Antibody Fv variants against a Rhodobacterales thioesterase domain-containing protein

The target is a thioesterase domain-containing protein from Rhodobacterales: MKDTAPTPPDDSWHPVEDGGFIHHVGPIWYRETEGHPQRIGFRAADHHRNLNGVVQGGMLMTLADRGLGRIARRCHGGNPVATVNFSYDFLGAARIGRFVEVRPRIVRETGSLIWMVGEILADGELIGRAHGIWKKLKRKPET

The starting Fv, with VH and VL each numbered sequentially, is: VH: QVQLVQSGAEVKKPGSSVKVSCKASGGSIKYSTMHWVRQAPGQGLEWIGRIRFYSGSTNYNQKFKGRATITADKSTSTAYMELSSLRSEDTAVYYCARSVFGGDIETYYWGQGTLVTVSS VL: QIQLTQSPSSLSASVGDRVTITCSASSSSYDLYWYQQKPGKAPKAWIYYTKSLYSGVPSRFSGSGSGTDYTLTISSLQPEDFATYYCQQHNPYGTTFGGGTKVEIK

Modelled complex:
């Protein structure tokens, strides 16, 4: 029991080794899709709860920012991007034990900016909507 | 660095089975996926199946269902692929390939390959 | 199961030529990868996310495409580019490879 990691709904989800903040609040999982951008998600666990006993709103925003930003980074060929604007509409609470996922979509891409939107679902129920703008950064490879 | 070392070449008779091993070193394997891919002489790459280390869950190319069995031992960081009811067309180099997600990039690391020859 | 069709299956070209290889998916793909393989060697990761070069891959290589149709281009073929190139797509069930395109130097 003590070593059991939170699990995704099924084996279509792939775990991610992430560092920094995401490692601290994770784990997070990726899902391949056919014809759609990859999704990310997490199993709501005790360490995600707020004082009301549901997932902290900041964690939902964190997942959405990461999930939209990941796809924005792909638009920039895997090179760095920075969040310029991010908005999240809270439509419902995520109870502990549910699997929360982000379903991202690209709205528009220019030479310097990427517009993203996304839906956030808990066990298939829509609980949030997000949108944002990412700026393409110049890669600075270490020599 | 992540390294994959496979077991040595094998010569098998038709109708027998072969079990190829793939040991991972360098880095954590807890959330890794191990794929098995083969390549017959002069032919392309053919995916056999994969196993997720954290759950032991497998999925197979339909072509190999019923003949291929993929397993893993987390304590030794080793994956295995067993192919039964061997035929001459199963002669191939068998590769393991470990996929790892680091940040935003999925990276694949390939083993050196194991030649399996099926002949009378 | 999704299928990837590469074209051509082989080609011959001269050093300095522009070479284009195509990969068509049976259904829409989002993450297309390319591998280079030389005889007797394991495949090497070459391009990820359709257009991004792995570290150490020469800048003469590029990738493009979306939906079902993808390309790998070598802008000025070099002798060391003699190899077979494979496309790859992931899906929730696993992965699949194209049939390969063998590039031969005239």
């Amino acid at each position: 029991m003590k070593d059991t990691a939170p699990t995704p709904p099924d084996d279509s989800w792939h775990p991610v080794e992430d560092g920094g903040f995401i490692h601290h609040v994770g784990p997070i999982w990726y899902r391949e899709t056919e014809g759609h951008p990859q999704r990310i998600g997490f199993r709501a666990a005790d360490h995600h709860r707020n004082l009301n006993g549901v997932v902290q709103g900041g964690m939902l925003m964190t997942l959405a920012d990461r999930g939209l930003g990941r796809i924005a980074r792909r638009c920039h060929g895997g090179n760095p991007v920075a969040t310029v604007n991010f908005s999240y509409d809270f439509l419902g609470a995520a109870r502990i034990g549910r699997f929360v996922e982000v379903r991202p979509r690209i709205v528009r891409e220019t030479g310097s900016l990427i517009w993203m939107v996304g839906e956030i679902l808990a066990d298939g129920e829509l609980i949030g909507r997000a949108h944002g703008i990412w700026k393409k950064l110049k890669r600075k490879p270490e020599t | 660095q992540v390294q994959l070392v496979q077991s040595g070449a094998e010569v098998k008779k038709p109708g027998s089975s072969v079990k190829v091993s793939c040991k991972a070193s360098g880095g954590s394997i807890k959330y890794s996926t191990m794929h098995w891919v083969r390549q017959a002489p002069g032919q392309g790459l053919e995916w056999i199946g994969r196993i997720r280390f954290y759950s032991g869950s497998t999925n197979y190319n339909q072509k190999f269902k019923g003949r291929a069995t993929i397993t893993a031992d987390k304590s030794t960081s080793t994956a295995y692929m067993e192919l039964s009811s061997l035929r001459s067309e199963d002669t191939a180099v068998y590769y393991c390939a470990r996929s790892v997600f680091g940040g935003d990039i999925e990276t694949y690391y390939w083993g050196q390959g194991t030649l399996v020859t099926v002949s009378s | 199961q999704i299928q990837l069709t590469q074209s051509p299956s082989s080609l011959s070209a001269s050093v300095g030529d522009r070479v284009t290889i195509t990969c068509s998916a049976s259904s829409s793909s989002y993450d297309l990868y390319w591998y280079q393989q030389k005889p007797g060697k394991a495949p090497k990761a070459w391009i990820y996310y359709t257009k991004s070069l792995y570290s150490g891959v020469p800048s003469r290589f590029s990738g493009s495409g979306s939906g079902t149709d993808y390309t790998l281009t070598i802008s000025s073929l070099q002798p060391e580019d003699f190899a077979t190139y494979y496309c790859q797509q992931h899906n929730p069930y696993g992965t699949t490879f194209g049939g390969g395109t063998k590039v031969e130097i005239k």

All structures and changes in binding described here are computed predictions, not measurements.

The first trial, VH D104V in CDR-H3, is predicted to weaken binding severely. The aspartate forms salt bridges with target R66, R70 and R73, and with valine the model cannot place the Fv reliably. This arginine cluster probably needs a counter-charge, which valine cannot supply. The starting design remains the parent sequence.

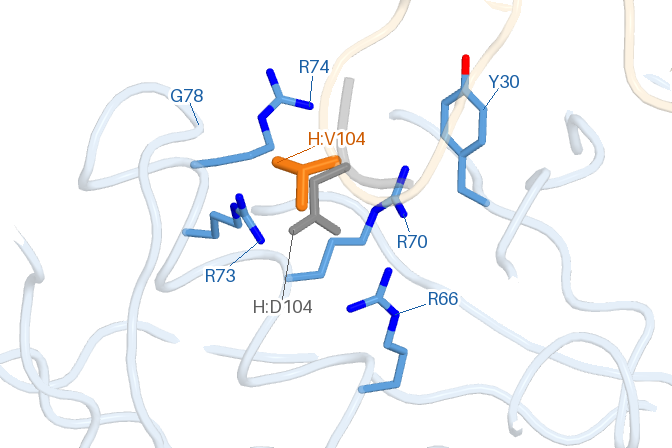
VH D104V near target R66, R70 and R73, with the old side chain gray, the new one orange and target residues blue. Throughout, dashed lines are the polar contacts of just the one model drawn; some don't hold up in repeat predictions, and the text doesn't count them.

VH G103Y + VL S27D comes out behind in the prediction. The glycine backbone hydrogen-bonds to target R66 and R70, while VL S27 has no lasting contact. The variant's pose is uncertain. A bulky ring may disturb CDR-H3, but the two mutations are not tested separately.

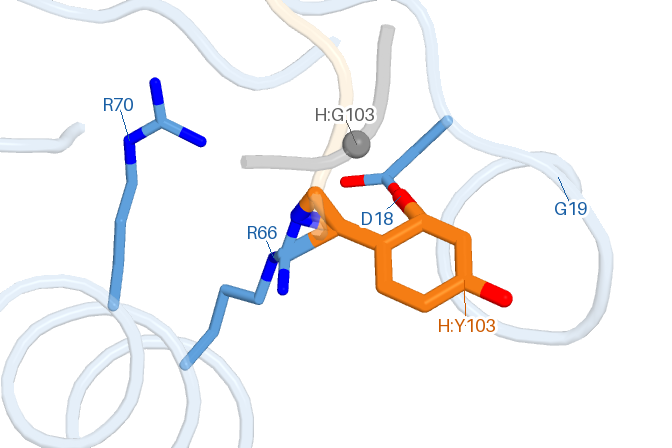
VH G103Y with target D18, G19, R66 and R70.

With VH D104K, the Fv is far less likely to bind, by the model, and has no dependable pose. Lysine puts a positive charge where aspartate pairs with the target's arginines, so repulsion plausibly accompanies the loss of the salt bridges.

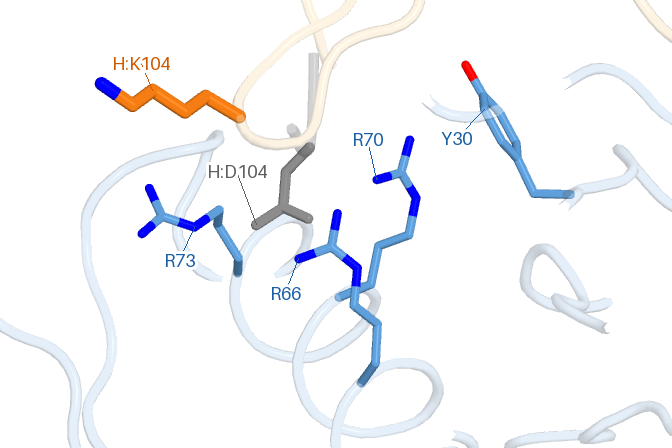
VH D104K with target Y30, R66, R70 and R73.

VL Y49R + VL H90K is predicted to destabilize the complex greatly. In the parent sequence, VL Y49 hydrogen-bonds to target R70 and lies against R74, while VL H90 rests on target E32. The new contacts are unresolved. An arginine facing two target arginines is the likelier problem, though the lysine may contribute.

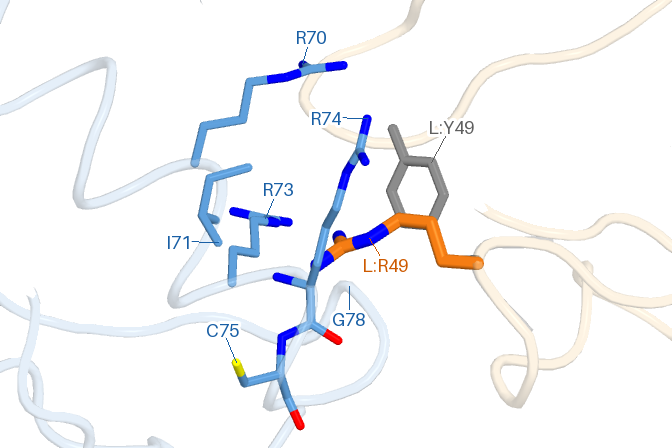
VL Y49R, laid onto the parent sequence's pose, near target R70, R73 and R74.

VL S52L in CDR-L2 is expected to hurt badly. Serine sits against target G77 and hydrogen-bonds to its backbone, whereas the leucine variant finds no settled position. Leucine lacks the hydroxyl and may be too large for such a close approach to the main chain.

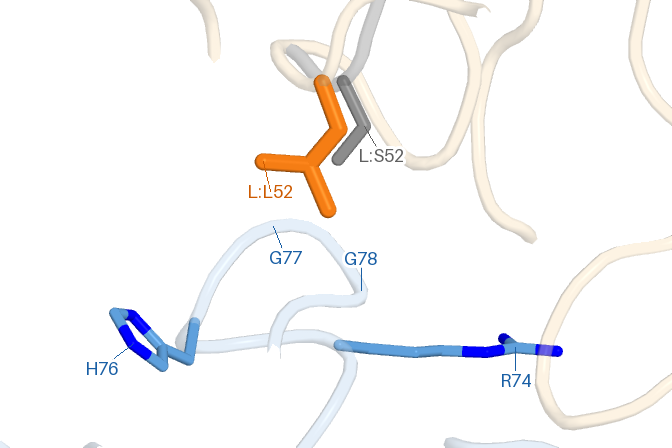
VL S52L, laid onto the parent sequence's pose, near target H76, G77 and G78.

The prediction puts VH R50L + VH D104G behind the parent sequence, with no trustworthy pose. The pair removes both the salt bridge from VH R50 to target D11 and those from VH D104 to the arginine cluster. Either loss could account for the result.

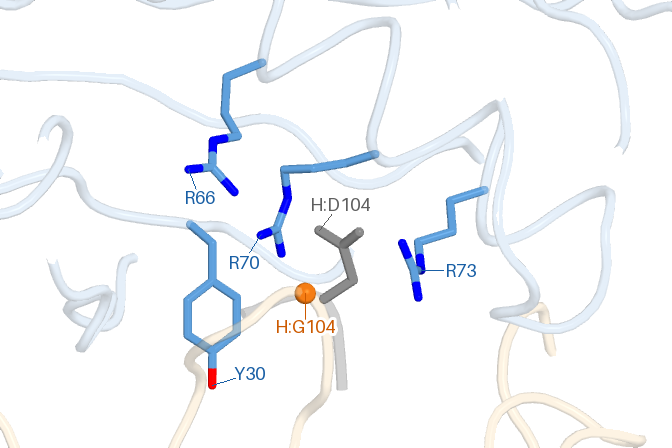
VH D104G with target Y30, R66, R70 and R73.

VL Y30Q in CDR-L1 is predicted to weaken binding, so the starting design is still the parent sequence. Tyrosine lies against target H36 and P37. The variant's contacts are uncertain, but flexible, polar glutamine is probably a poor substitute for a flat ring.

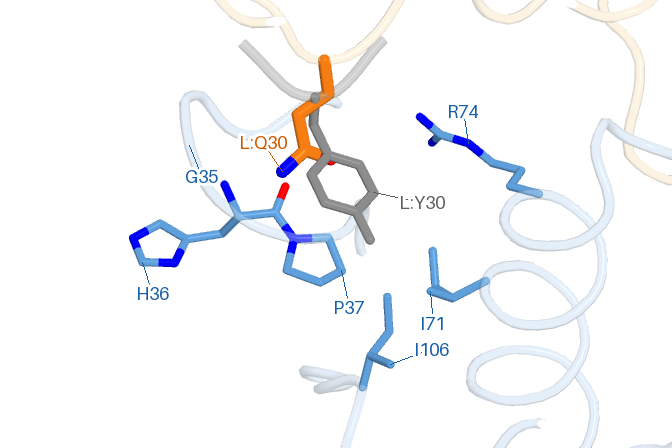
VL Y30Q with target H36, P37, R74 and I106.

VL Y30F + VL S52T comes out ahead in the prediction and becomes the parent sequence. Phenylalanine keeps the contacts with target H36 and P37, reaches R74 and I106, and hydrogen-bonds to R74 through its backbone. Threonine stays against target G77 but loses the hydrogen bond, and VH Y31 trades target W29 for E17. Shedding the tyrosine hydroxyl may let the ring settle into a partly nonpolar site, although neither mutation is tested alone.

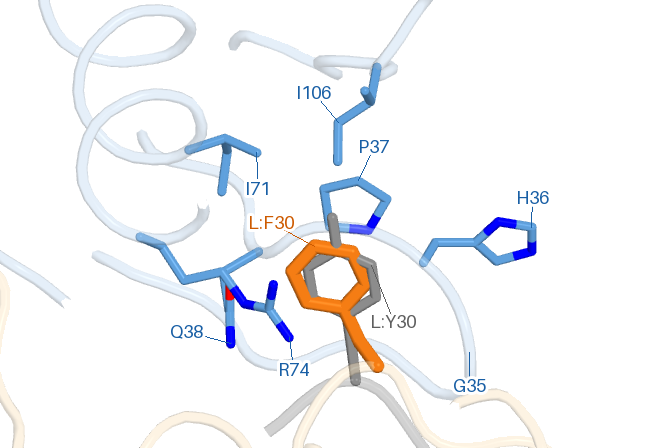
VL Y30F with target H36, P37, R74 and I106.

VH S57R in CDR-H2 is expected to hurt and is not kept. Serine hydrogen-bonds to target D11, whereas arginine only rests against it, and the salt bridge from VH R50 to that aspartate disappears. With VH R50 and R52 already there, another arginine may crowd the site despite its complementary charge.

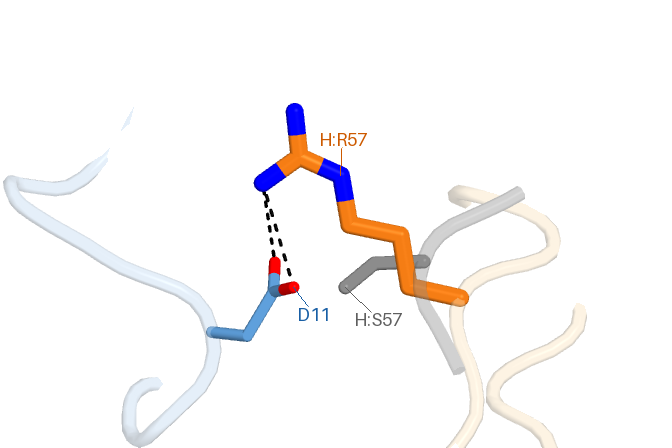
VH S57R with target D11.

VL S29F + VL T52D + VL P92M leaves the Fv much less likely to bind, by the model. In the parent sequence, VL S29 grazes target G35, VL T52 touches target G77, and VL P92 meets target R31. No clear pose emerges for the variant. A carboxylate near backbone carbonyls, or a CDR-L3 loosened by losing proline, could be responsible.

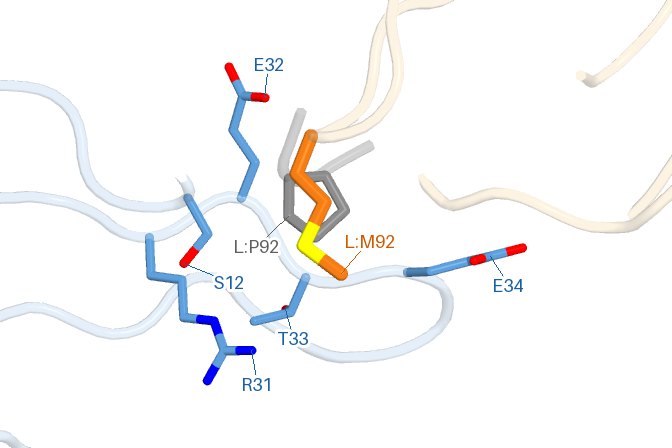
VL P92M with target S12, R31, E32 and E34.

VH F101E + VL F30T + VL P92D falls far behind in the prediction, and its placement is unreliable. It removes the VH ring that lies on target V16, Y30 and R70, and the VL ring that lies on target H36, P37, R74 and I106. It also introduces acids near target E17 and E32. Lost packing and charge repulsion are both plausible causes.

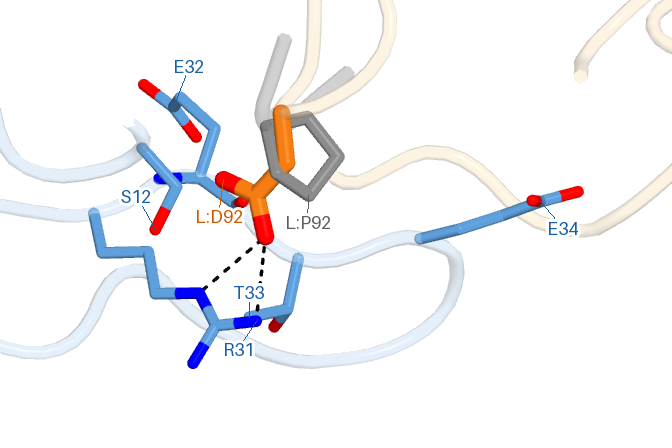
VL P92D with target S12, R31, E32 and E34.

VH S28N + VH R52T + VH G103R comes out about level in the prediction and is not carried forward. VH positions 28 and 103 only brush target E17, before and after. Threonine gives up the hydrogen bonds from VH R52 to target D11 and H14, and the VH R50 salt bridge is lost, while VL Y33 gains a hydrogen bond to target R74. The contacts do not explain why these losses cost so little.

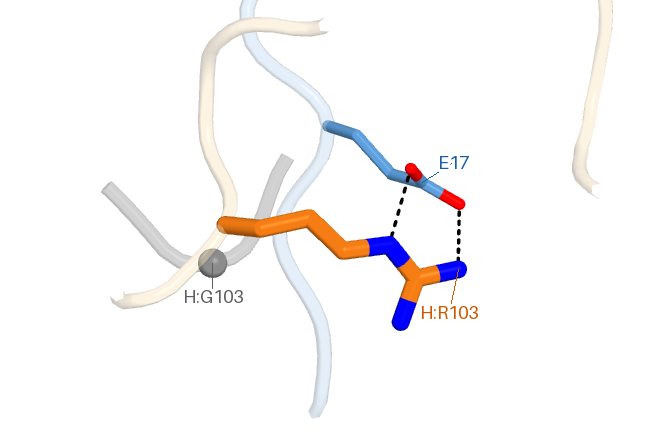
VH G103R with target E17.

VH G102R is predicted to strengthen binding and joins the parent sequence. Glycine hardly reaches target E17, whereas arginine lies along it and forms a salt bridge. Elsewhere, VH Y54 gains contact with target P8, and VH N59 and S99 gain hydrogen bonds to target D11 and H14, respectively. The new charge pair probably helps anchor CDR-H3.

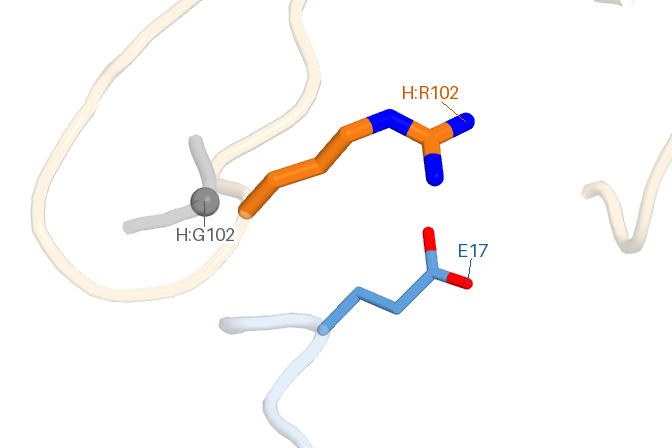
VH G102R with target E17.

VL S29L + VL Y49D + VL T52S is predicted to stabilize the complex, and all three mutations are kept. Aspartate replaces the tyrosine's hydrogen bonds to target R70 and R74 with a salt bridge to R70, while still touching R74. The restored serine hydrogen-bonds to the backbone of target G78 as well as G77, and leucine, like the serine it replaces, only grazes target G35. VH R52 loses some packing but gains a salt bridge to target E32. The contacts point to the two CDR-L2 mutations, but their shares cannot be separated.

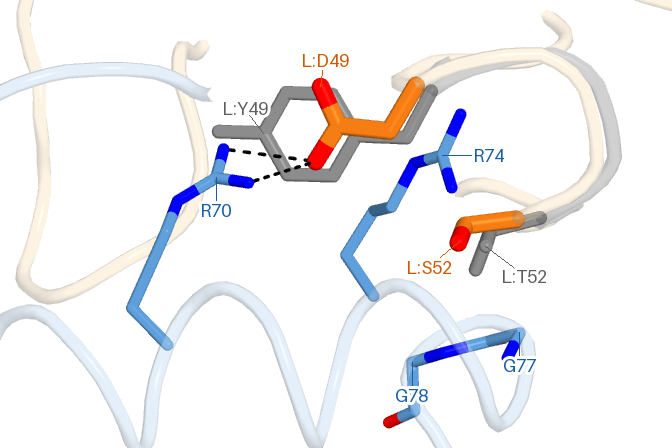
VL T52S and VL Y49D with target R70, R74, G77 and G78.

VH R50Y makes the Fv less likely to bind, by the model, and is dropped. The salt bridge to target D11 becomes a hydrogen bond, and VH S99 loses its bond to target H14. New contacts from VH R52 and VL H90 apparently do not compensate, suggesting that the charge at VH 50 matters.

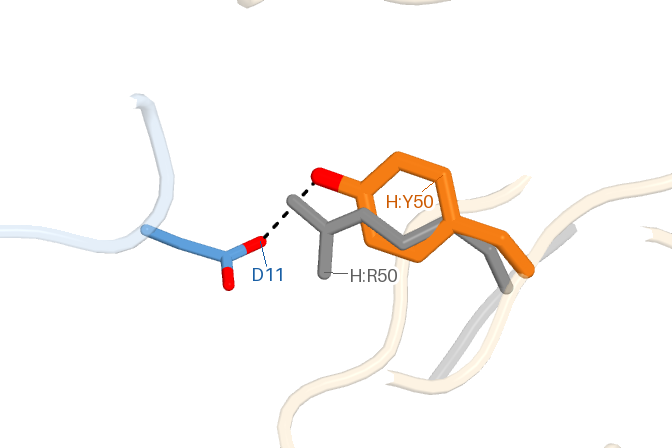
VH R50Y with target D11.

The best design overall carries VH G102R + VL S29L + VL Y30F + VL Y49D. It comes out far ahead of the start in the prediction, with a confidently modelled interface.

Its sequence is: VH: QVQLVQSGAEVKKPGSSVKVSCKASGGSIKYSTMHWVRQAPGQGLEWIGRIRFYSGSTNYNQKFKGRATITADKSTSTAYMELSSLRSEDTAVYYCARSVFRGDIETYYWGQGTLVTVSS VL: QIQLTQSPSSLSASVGDRVTITCSASSSLFDLYWYQQKPGKAPKAWIYDTKSLYSGVPSRFSGSGSGTDYTLTISSLQPEDFATYYCQQHNPYGTTFGGGTKVEIK

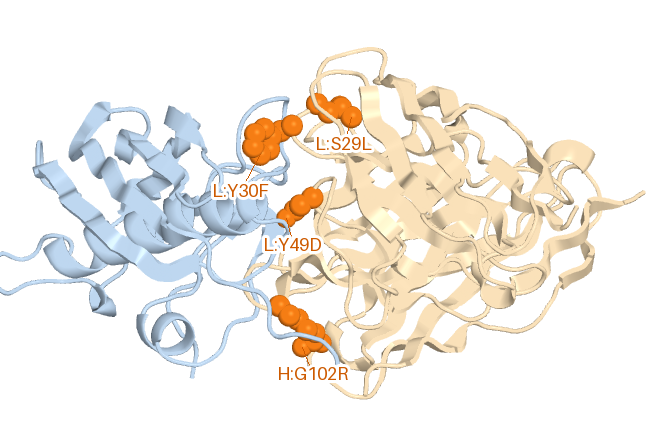
The whole final complex, with the target pale blue, the binder pale orange and side chains that differ from the start as orange spheres.

Against this target, the predictions favor charges matched to two patches. The basic helix bearing target R66, R70 and R74 suits aspartates at VH 104, VL 49 and VL 31. The target's acidic loop residues D11, E32 and E17 suit arginines at VH 50, 52 and 102, respectively. Around these pairs, the favored design has phenylalanine at VL 30 against target H36, P37 and I106, phenylalanine at VH 101 against target V16 and Y30, and small hydroxyl side chains at VL 52 and VH 57.

The predictions argue against removing the charge at VH 104 or VH 50, replacing the VL 30 ring with a polar side chain, or putting a large residue at VL 52 or VH 57. A positive charge at VL 49 and the loss of VH F101 or VL P92 also look unfavorable, though that evidence comes only from combined mutations.